The binder covered a largely helical surface of an ArsR family transcriptional regulator from Bacillota, where aromatic and aliphatic side chains lay among polar and charged ones. It was an 83-residue minibinder that met this surface with its first two helices. Nothing was measured experimentally; all structures and binding effects were computational predictions.

Target sequence: MGNEHNALACGNFIEDSIDFDFYKALFDPVRSKILVYIASSGKKSVNEIAENFTQDRSVISRHLDLMSRYGIISKTKINRYVFYEVNSTFILDKFEETTENLKRLLEITKSK

Starting binder sequence: MKKIEAVSEILKIVLEMDGDNEDKALQLQLLVLIALAVDPDGGEEIKEELKKMKKNSSGADKEKVDEALDVVEDFIERRKKKQ

The predicted pose of the binder on its target:
């Protein structure tokens, strides 16, 4: 009971401490390529992105929508056009949270 | 925690992960671009961290780190020209 209780509590802490869904959204191979393109080129519309990728425009749009929901990219509407740019500050804040939580987790496991 | 320390830890994790070599190289480049977007003056610090990672790496991993170094070096050169 003690070891199972400690393992269960440690497992719940890990799930609360690391946003795995965020990292799955960030590190998908297609999404990573889109992000590198936008990060190196500046903000882009769906059409500009789709012109540089083999995926259909609808597939690109679904990737952009998913990344927007996780805060990875930001939408800016200028007139009737939508532009996307990488939300680098938010992503770095996530990295800081993750590394701080991992340090705390390592301290907990050392003390056991 | 400093933002550069957080980026460095995530870079190390990506390099150590099992995965396709093209994906790993792409992810390192992405992380560098994210860090430079937040701190455009941080290019030399990022370059030093990548050199440490390269020193401790072997084989194909050195090449992936070199690709990320190229991104940083290109960024630094472009900023010098604009200044």
């Amino acid at each position: 009971m003690g070891n199972e209780h400690n393992a269960l509590a440690c497992g719940n802490f890990i799930e609360d401490s690391i946003d795995f869904d965020f990292y799955k959204a960030l590190f998908d191979p297609v999404r990573s390529k889109i992000l590198v393109y936008i990060a190196s080129s500046g903000k882009k519309s769906v059409n500009e992105i789709a012109e540089n990728f083999t995926q259909d425009r609808s597939v690109i749009s679904r990737h952009l929508d998913l990344m927007s929901r996780y805060g990875i990219i930001s939408k800016t509407k200028i007139n009737r056009y939508v532009f996307y740019e990488v939300n680098s500050t938010f992503i770095l804040d996530k990295f800081e949270e993750t590394t701080e939580n991992l340090k705390r987790l390592l301290e907990i496991t050392k003390s056991k | 925690m400093k933002k550069i320390e957080a980026v460095s830890e995530i870079l190390k994790i990506v390099l150590e992960m099992d995965g396709d070599n093209e994906d790993k190289a792409l992810q390192l480049q992405l992380l560098v671009l994210i860090a430079l977007a937040v701190d455009p003056d941080g290019g030399e610090e990022i370059k030093e961290e990548l050199k440490k990672m390269k020193k401790n790496s072997s084989g194909a991993d050195k090449e992936k780190v070199d690709e990320a170094l190229d991104v940083v070096e290109d960024f630094i050169e472009r900023r010098k020209k604009k200044q």

Binder helix 1 ran along target Leu92, Phe95 and Thr99, while helix 2 crossed target Phe27, Ser32 and Val36 and reached Ser88. Each mutant was made from the incumbent, the best design up to that point, and compared with it.

The first mutant changed binder glutamine 27 to methionine. In helix 2, the glutamine had rested against target Phe27 and hydrogen-bonded to its backbone. This binder was predicted to be a far weaker hit than the starting design, and could not be placed reliably on the target. Methionine has no side-chain amide, so loss of the hydrogen bond was a plausible cause.

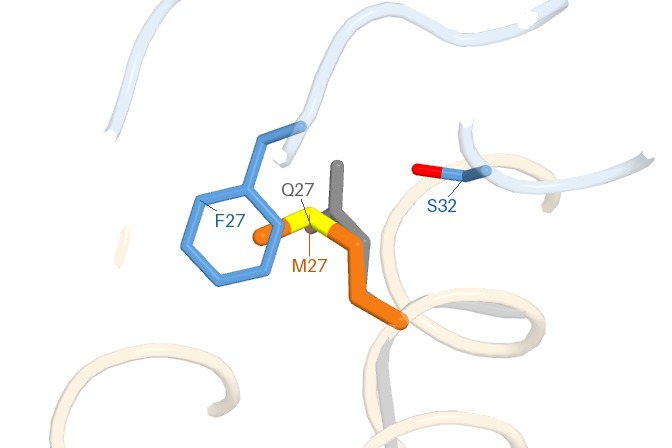
Glutamine 27 to methionine, overlaid on the earlier pose near target Phe27 and Ser32, with the old side chain gray, the new one orange and target residues blue. Dashes in these pictures mark polar contacts in a single prediction; only those that persist from model to model count as bonds in the text.

The next combined isoleucine 13 to valine with leucine 33 to lysine. Binder Ile13, in helix 1, had grazed target Leu102, and Leu33, in helix 2, had lain against target Val36 and Ala39. Predicted binding moved sharply downward, and no dependable pose emerged. A charge on that nonpolar patch was the likelier problem, although the mutations were not separated.

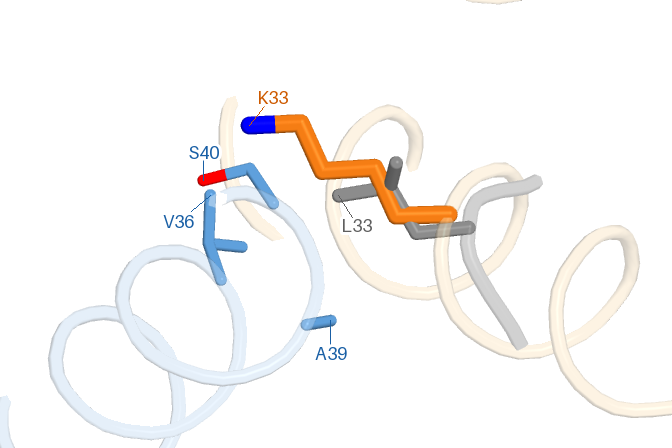
Leucine 33 to lysine, overlaid on the earlier pose beside target Val36, Ala39 and Ser40.

Valine 38 to alanine trimmed a helix 2 residue that had touched target Ser88 and Leu92. The mutation appeared to help computed binding and was carried forward. Binder Ala38 kept both contacts and added a backbone hydrogen bond to target Ser88, while binder Asp23 loosened from target Pro29. The smaller side chain may have let the helix approach more closely.

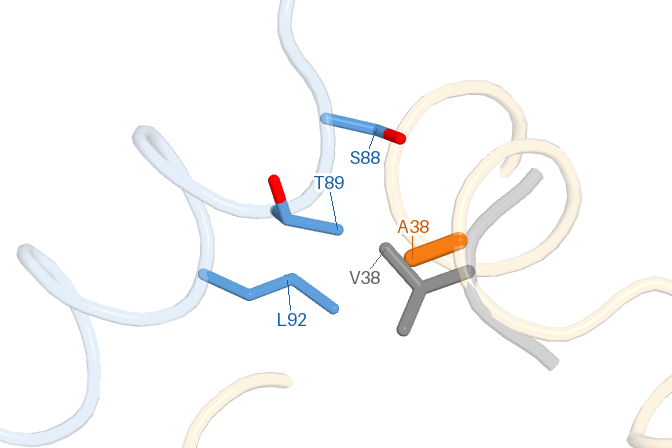
Valine 38 to alanine, with target Ser88, Thr89 and Leu92.

Glutamate 22 to isoleucine altered a helix 2 residue with no persistent target contact. With it in place, the target was predicted to be engaged far worse than by the incumbent, and the pose became uncertain. The contacts did not explain this, though removing a negative charge near target Lys33 may have mattered.

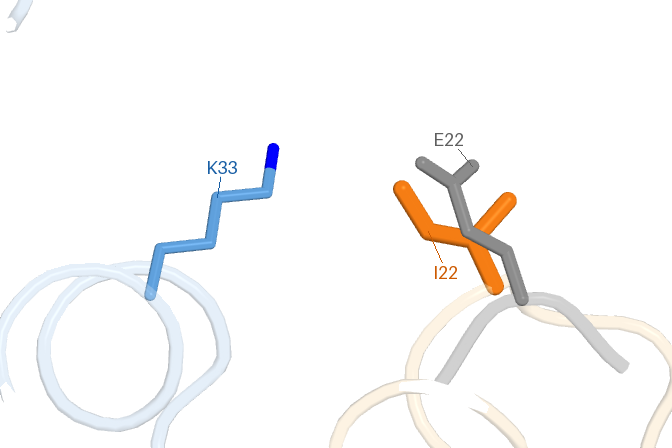
Glutamate 22 to isoleucine, with target Lys33.

Glutamine 27 to asparagine shortened the binder side chain lying against target Phe27. The mutant was a far weaker predicted hit than the incumbent. Binder Asn27 still touched Phe27 and hydrogen-bonded to target Ser32, and binder Asp23 regained target Pro29. An amide alone thus seemed insufficient, suggesting that glutamine's reach was important.

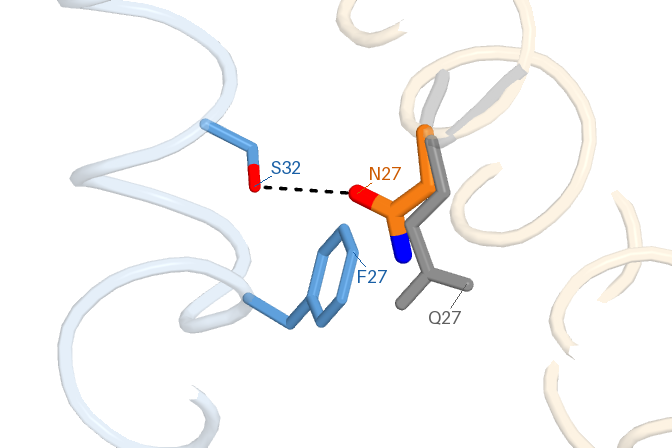
Glutamine 27 to asparagine, with target Phe27 and Ser32.

Binder leucine 26 to proline was paired with arginine 78 to leucine. The native leucine, in helix 2, had contacted target Ser32, Lys33 and Val36; the arginine, in helix 4, had no stable partner on the target. The direction of modelled binding was steeply downward, with no reliable placement. Proline probably distorted helix 2, although a contribution from the other mutation could not be excluded.

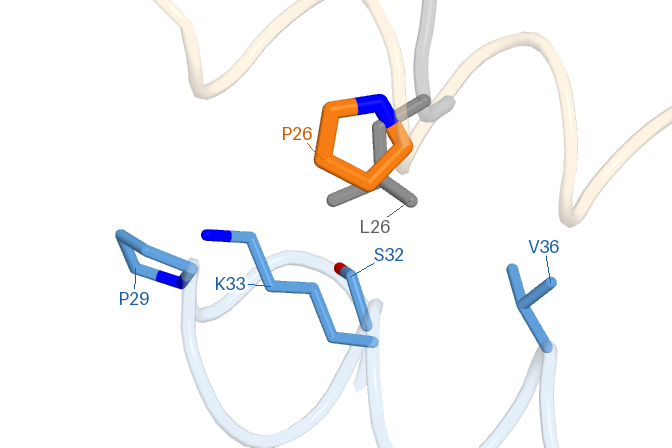
Leucine 26 to proline, with target Pro29, Ser32, Lys33 and Val36.

Glutamate 22 to arginine came with isoleucine 34 to alanine, both in helix 2. Binder Glu22 had made no lasting contact, whereas Ile34 had nestled against target Ser88, Ile91 and Leu92. The pair seemed to hurt predicted binding severely, leaving the pose unresolved. Alanine may have left a hydrophobic cavity, and arginine may have repelled target Lys33; neither effect was isolated.

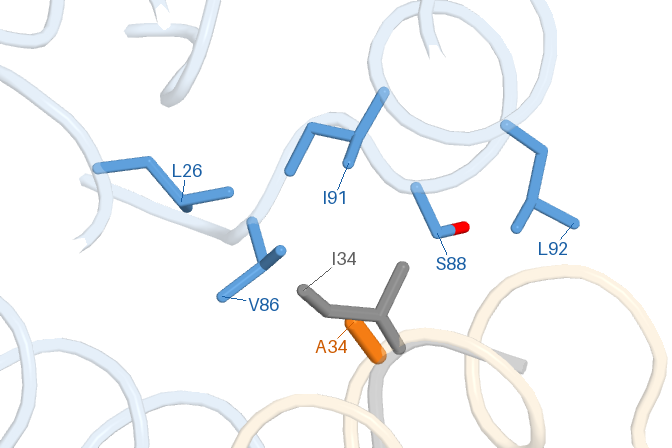
Isoleucine 34 to alanine, overlaid on the earlier pose among target Leu26, Val86, Ser88, Ile91 and Leu92.

Isoleucine 10 to aspartate replaced a helix 1 residue seated against target Phe95, Thr98 and Thr99. With aspartate there, modelled engagement was far worse than for the incumbent. No trustworthy pose was obtained, consistent with the cost of burying a carboxylate beside an aromatic ring.

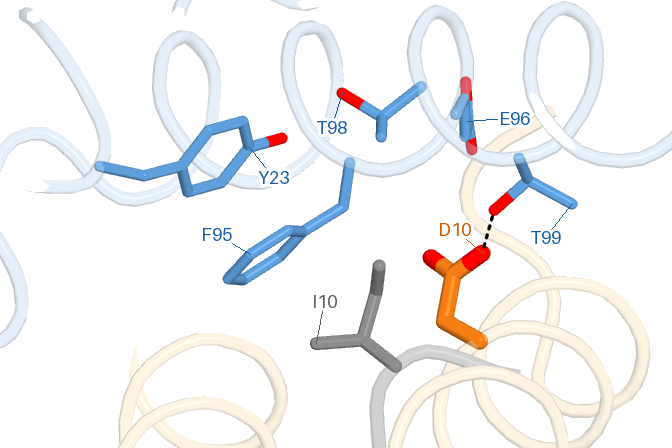
Isoleucine 10 to aspartate, with target Tyr23, Phe95, Thr98 and Thr99.

Glutamate 9 to methionine changed the adjacent binder residue, which had touched target Thr99. This binder was predicted to be a hit comparable to the incumbent, which was retained. Met9 kept that contact and also reached target Leu102, but extra nonpolar contact at what was probably the interface rim seemed to offer little.

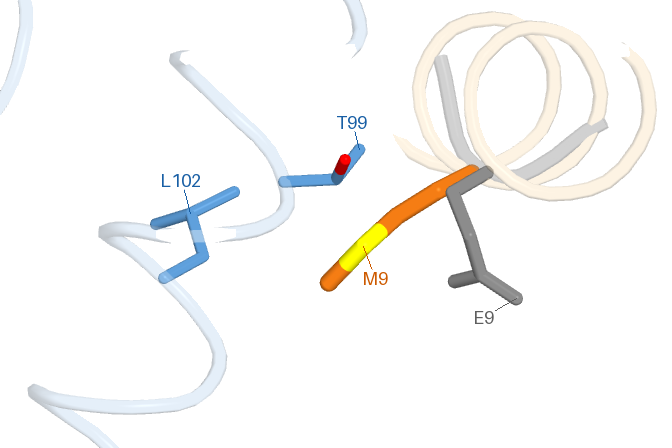
Glutamate 9 to methionine, with target Thr99 and Leu102.

Aspartate 23 to lysine reversed the charge of a helix 2 residue that had only brushed target Pro29. Computed binding fell steeply, and the binder had no well-defined position. So light a contact did not account for the size of the loss.

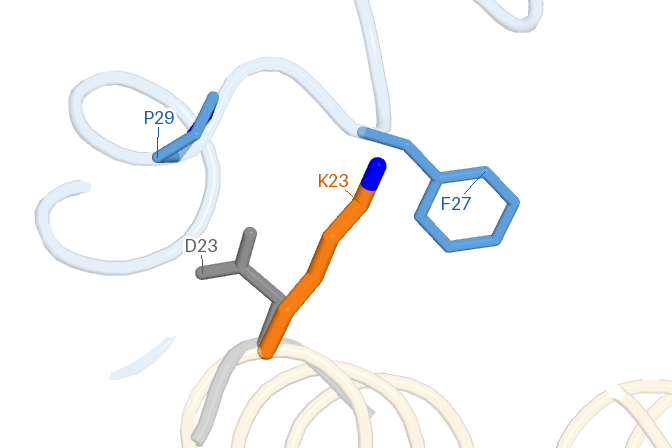
Aspartate 23 to lysine, with target Phe27 and Pro29.

Binder leucine 26 to threonine was tested with glutamine 29 to asparagine, both in helix 2. The leucine had spanned target Ser32, Lys33 and Val36, while the glutamine had no regular contact. The pair seemed binding-neutral in the prediction and was not kept. Thr26 held Ser32 and Lys33 but gave up Val36. Binder Glu22 gained a salt bridge to target Lys33, binder Asp23 met target Pro29, and binder Lys3 gained a backbone hydrogen bond to target Glu96, while binder Ile10 lost target Thr99. Gains and losses may have cancelled.

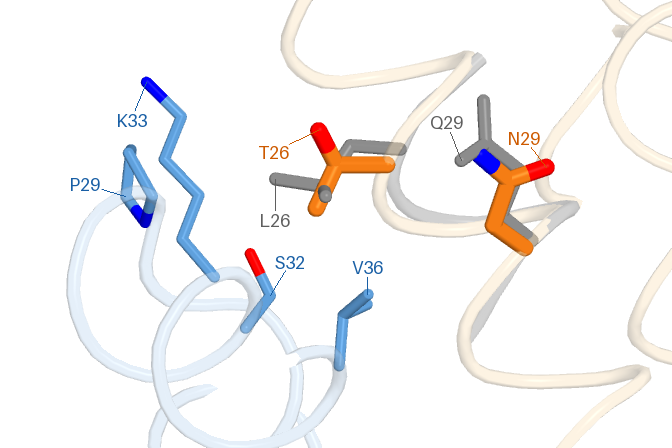
Leucine 26 to threonine and glutamine 29 to asparagine, with target Pro29, Ser32, Lys33 and Val36.

Leucine 26 to threonine was then made alone, at the same binder position facing target Ser32, Lys33 and Val36. With it in place, the target was predicted to be engaged better, and the mutant became the incumbent. Thr26 again released Val36, and binder Glu22, Asp23 and Ile10 responded as before. In addition, binder Gln27 recovered its hydrogen bond to the backbone of target Phe27. The smaller residue perhaps let helix 2 settle, a benefit that binder Asn29 had apparently offset.

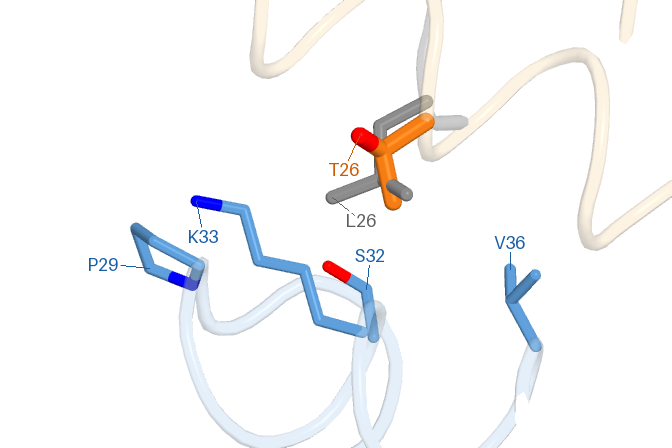
Leucine 26 to threonine, with target Pro29, Ser32, Lys33 and Val36.

Lysine 3 to tyrosine accompanied leucine 31 to phenylalanine. Binder Lys3, in helix 1, had touched target Leu92 and formed salt bridges with Asp93 and Glu96; binder Leu31, in helix 2, had contacted target Phe27 and Phe95. The mutant was a comparable predicted hit, and the incumbent stood. Tyr3 lay against target Leu92 and Glu96 and hydrogen-bonded to Asp93, while Phe31 added target Leu26. Loss of the salt bridges and of contacts from binder Ala6 and Glu9 may have balanced the gains.

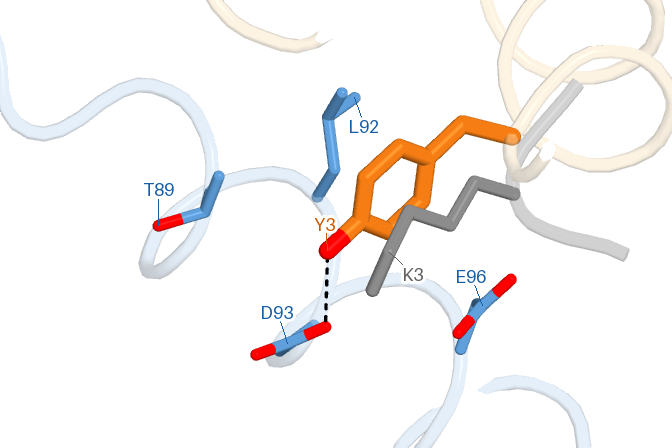
Lysine 3 to tyrosine, with target Thr89, Leu92, Asp93 and Glu96.

Aspartate 23 to valine was combined with threonine 26 to glutamate. In helix 2, the aspartate had touched target Pro29, and the threonine target Ser32 and Lys33. Predicted binding moved downward. Val23 preserved the proline contact, while Glu26 formed a salt bridge with Lys33 but left Ser32, and binder Leu30 lost target Leu26. The new ion pair apparently did not compensate for poorer packing, although either mutation could have been responsible.

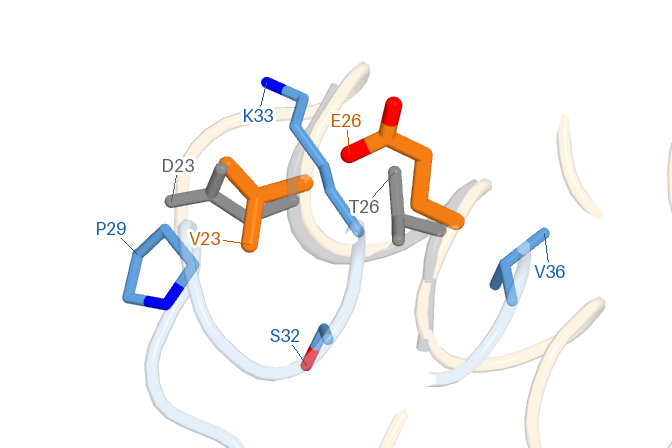
Threonine 26 to glutamate and aspartate 23 to valine, with target Pro29, Ser32, Lys33 and Val36.

Another mutant carried lysine 3 to histidine and isoleucine 34 to methionine. Binder Lys3 had paired with target Asp93 and Glu96 beside Leu92, and binder Ile34 had fitted against target Ser88, Ile91 and Leu92. The combination appeared to hurt computed binding greatly and gave no credible pose. Mostly neutral histidine would weaken the salt bridges, and flexible methionine might fit less snugly than branched isoleucine, but their shares were unknown.

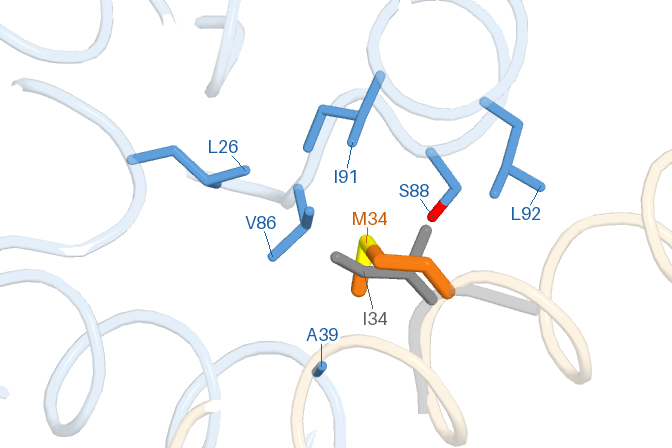
Isoleucine 34 to methionine, with target Leu26, Ala39, Val86, Ser88, Ile91 and Leu92.

Glutamine 27 to asparagine recurred, now in a binder whose glutamine both touched target Phe27 and hydrogen-bonded to its backbone. With asparagine in place, predicted engagement was far worse than for the incumbent. Asn27 stayed against Phe27 but bonded to target Ser32 instead, again suggesting that the shorter amide could not reach the backbone partner.

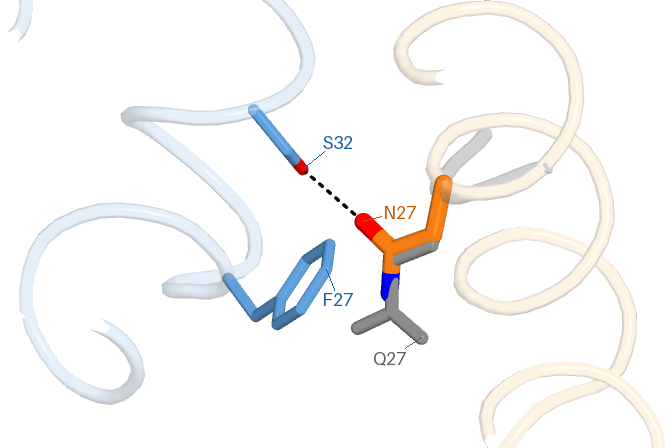
Glutamine 27 to asparagine, beside target Phe27 and Ser32.

Glycine 19 to phenylalanine changed a binder loop residue with no sustained target contact. This binder was modelled as a far weaker hit than the incumbent. Phe19 found no partner either, and binder Val14 lost its contact with target Phe27. The loop may have needed glycine's backbone freedom to position the neighbouring helices.

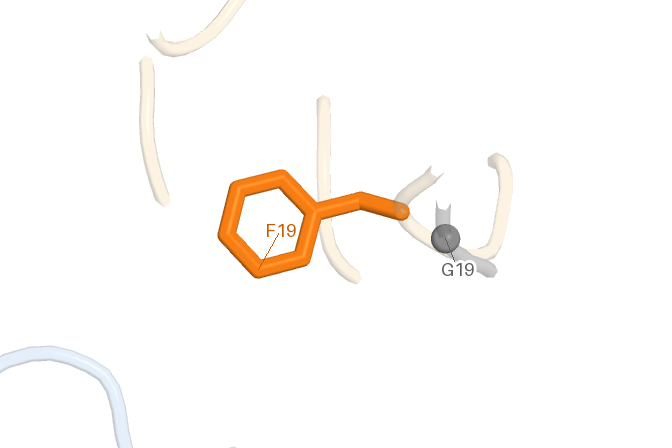
Glycine 19 to phenylalanine, with no target residue near enough to be drawn.

Valine 7 to tryptophan was made with leucine 11 to alanine, both in helix 1. Binder Val7 had only skimmed target Leu92 and Phe95, and binder Leu11 had no consistent contact. The direction of predicted binding was upward, and both mutations were carried forward. Trp7 rested on target Leu92, while Ala11 stayed out of contact. Binder Ile10 gained target Tyr23 and Phe27, and binder Ala6 gained target Thr99, although binder Glu22, Leu30 and Ala38 lost target Lys33, Leu26 and Leu92, respectively. Redistributing bulk may have reseated helix 1, but neither mutation could be credited alone.

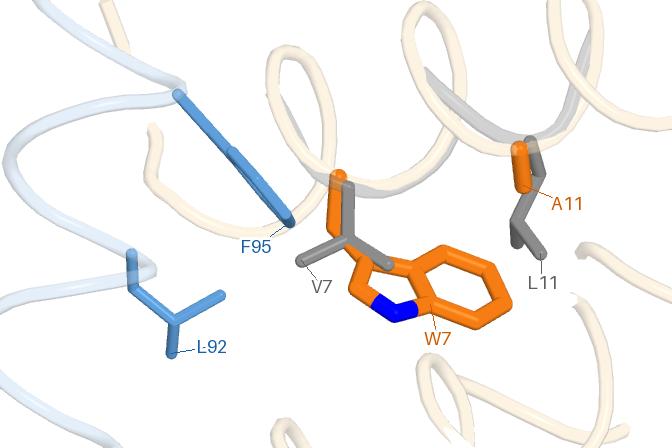
Valine 7 to tryptophan and leucine 11 to alanine, with target Leu92 and Phe95.

Isoleucine 10 to methionine altered the binder residue now lying among target Tyr23, Phe27 and Phe95. It seemed neutral for computed binding and was not adopted. Met10 retained those aromatic partners, while binder Trp7 lost target Leu92 and binder Ile34 lost a backbone hydrogen bond to target Ser88. The site apparently tolerated another hydrophobic side chain, in contrast to aspartate.

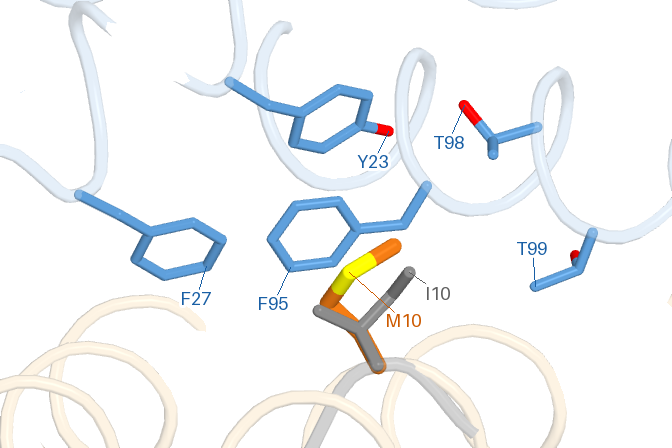
Isoleucine 10 to methionine, with target Tyr23, Phe27, Phe95, Thr98 and Thr99.

The best design overall carried valine 7 to tryptophan, leucine 11 to alanine, leucine 26 to threonine and valine 38 to alanine. It was predicted to bind far better than the starting design, and its interface was modelled with confidence.

Final binder sequence: MKKIEAWSEIAKIVLEMDGDNEDKATQLQLLVLIALAADPDGGEEIKEELKKMKKNSSGADKEKVDEALDVVEDFIERRKKKQ

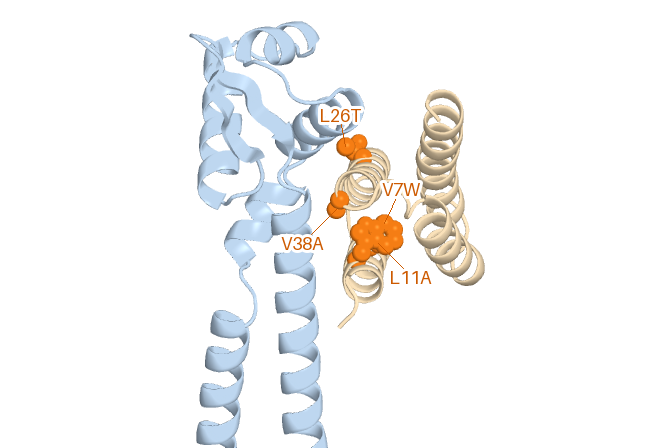
The final complex, with the target pale blue, the binder pale orange and side chains that differ from the start as orange spheres.

Taken together, the predictions favored a hydrophobic centre, with binder Ile10, Val14 and Leu31 covering the patch formed by target Tyr23, Phe27 and Phe95. Alongside it, binder Leu30 and Leu33 lay around target Val36, and binder Ile34 met target Ser88, Ile91 and Leu92. The clearest polar preference was glutamine at binder position 27, long enough to bond to the backbone of target Phe27. Binder Lys3 complemented target Asp93 and Glu96, although tyrosine was tolerated in a double mutant. Smaller residues were favored at binder positions 26 and 38, namely threonine and alanine, as was tryptophan at 7 together with alanine at 11.

The predictions disfavored charge at binder position 10, methionine or asparagine at 27, and the tested replacements of Gly19, Glu22 and Asp23, despite their sparse target contacts. On the less direct evidence of double mutants, they also argued against lysine at binder position 33, proline or glutamate at 26, and alanine or methionine in place of Ile34.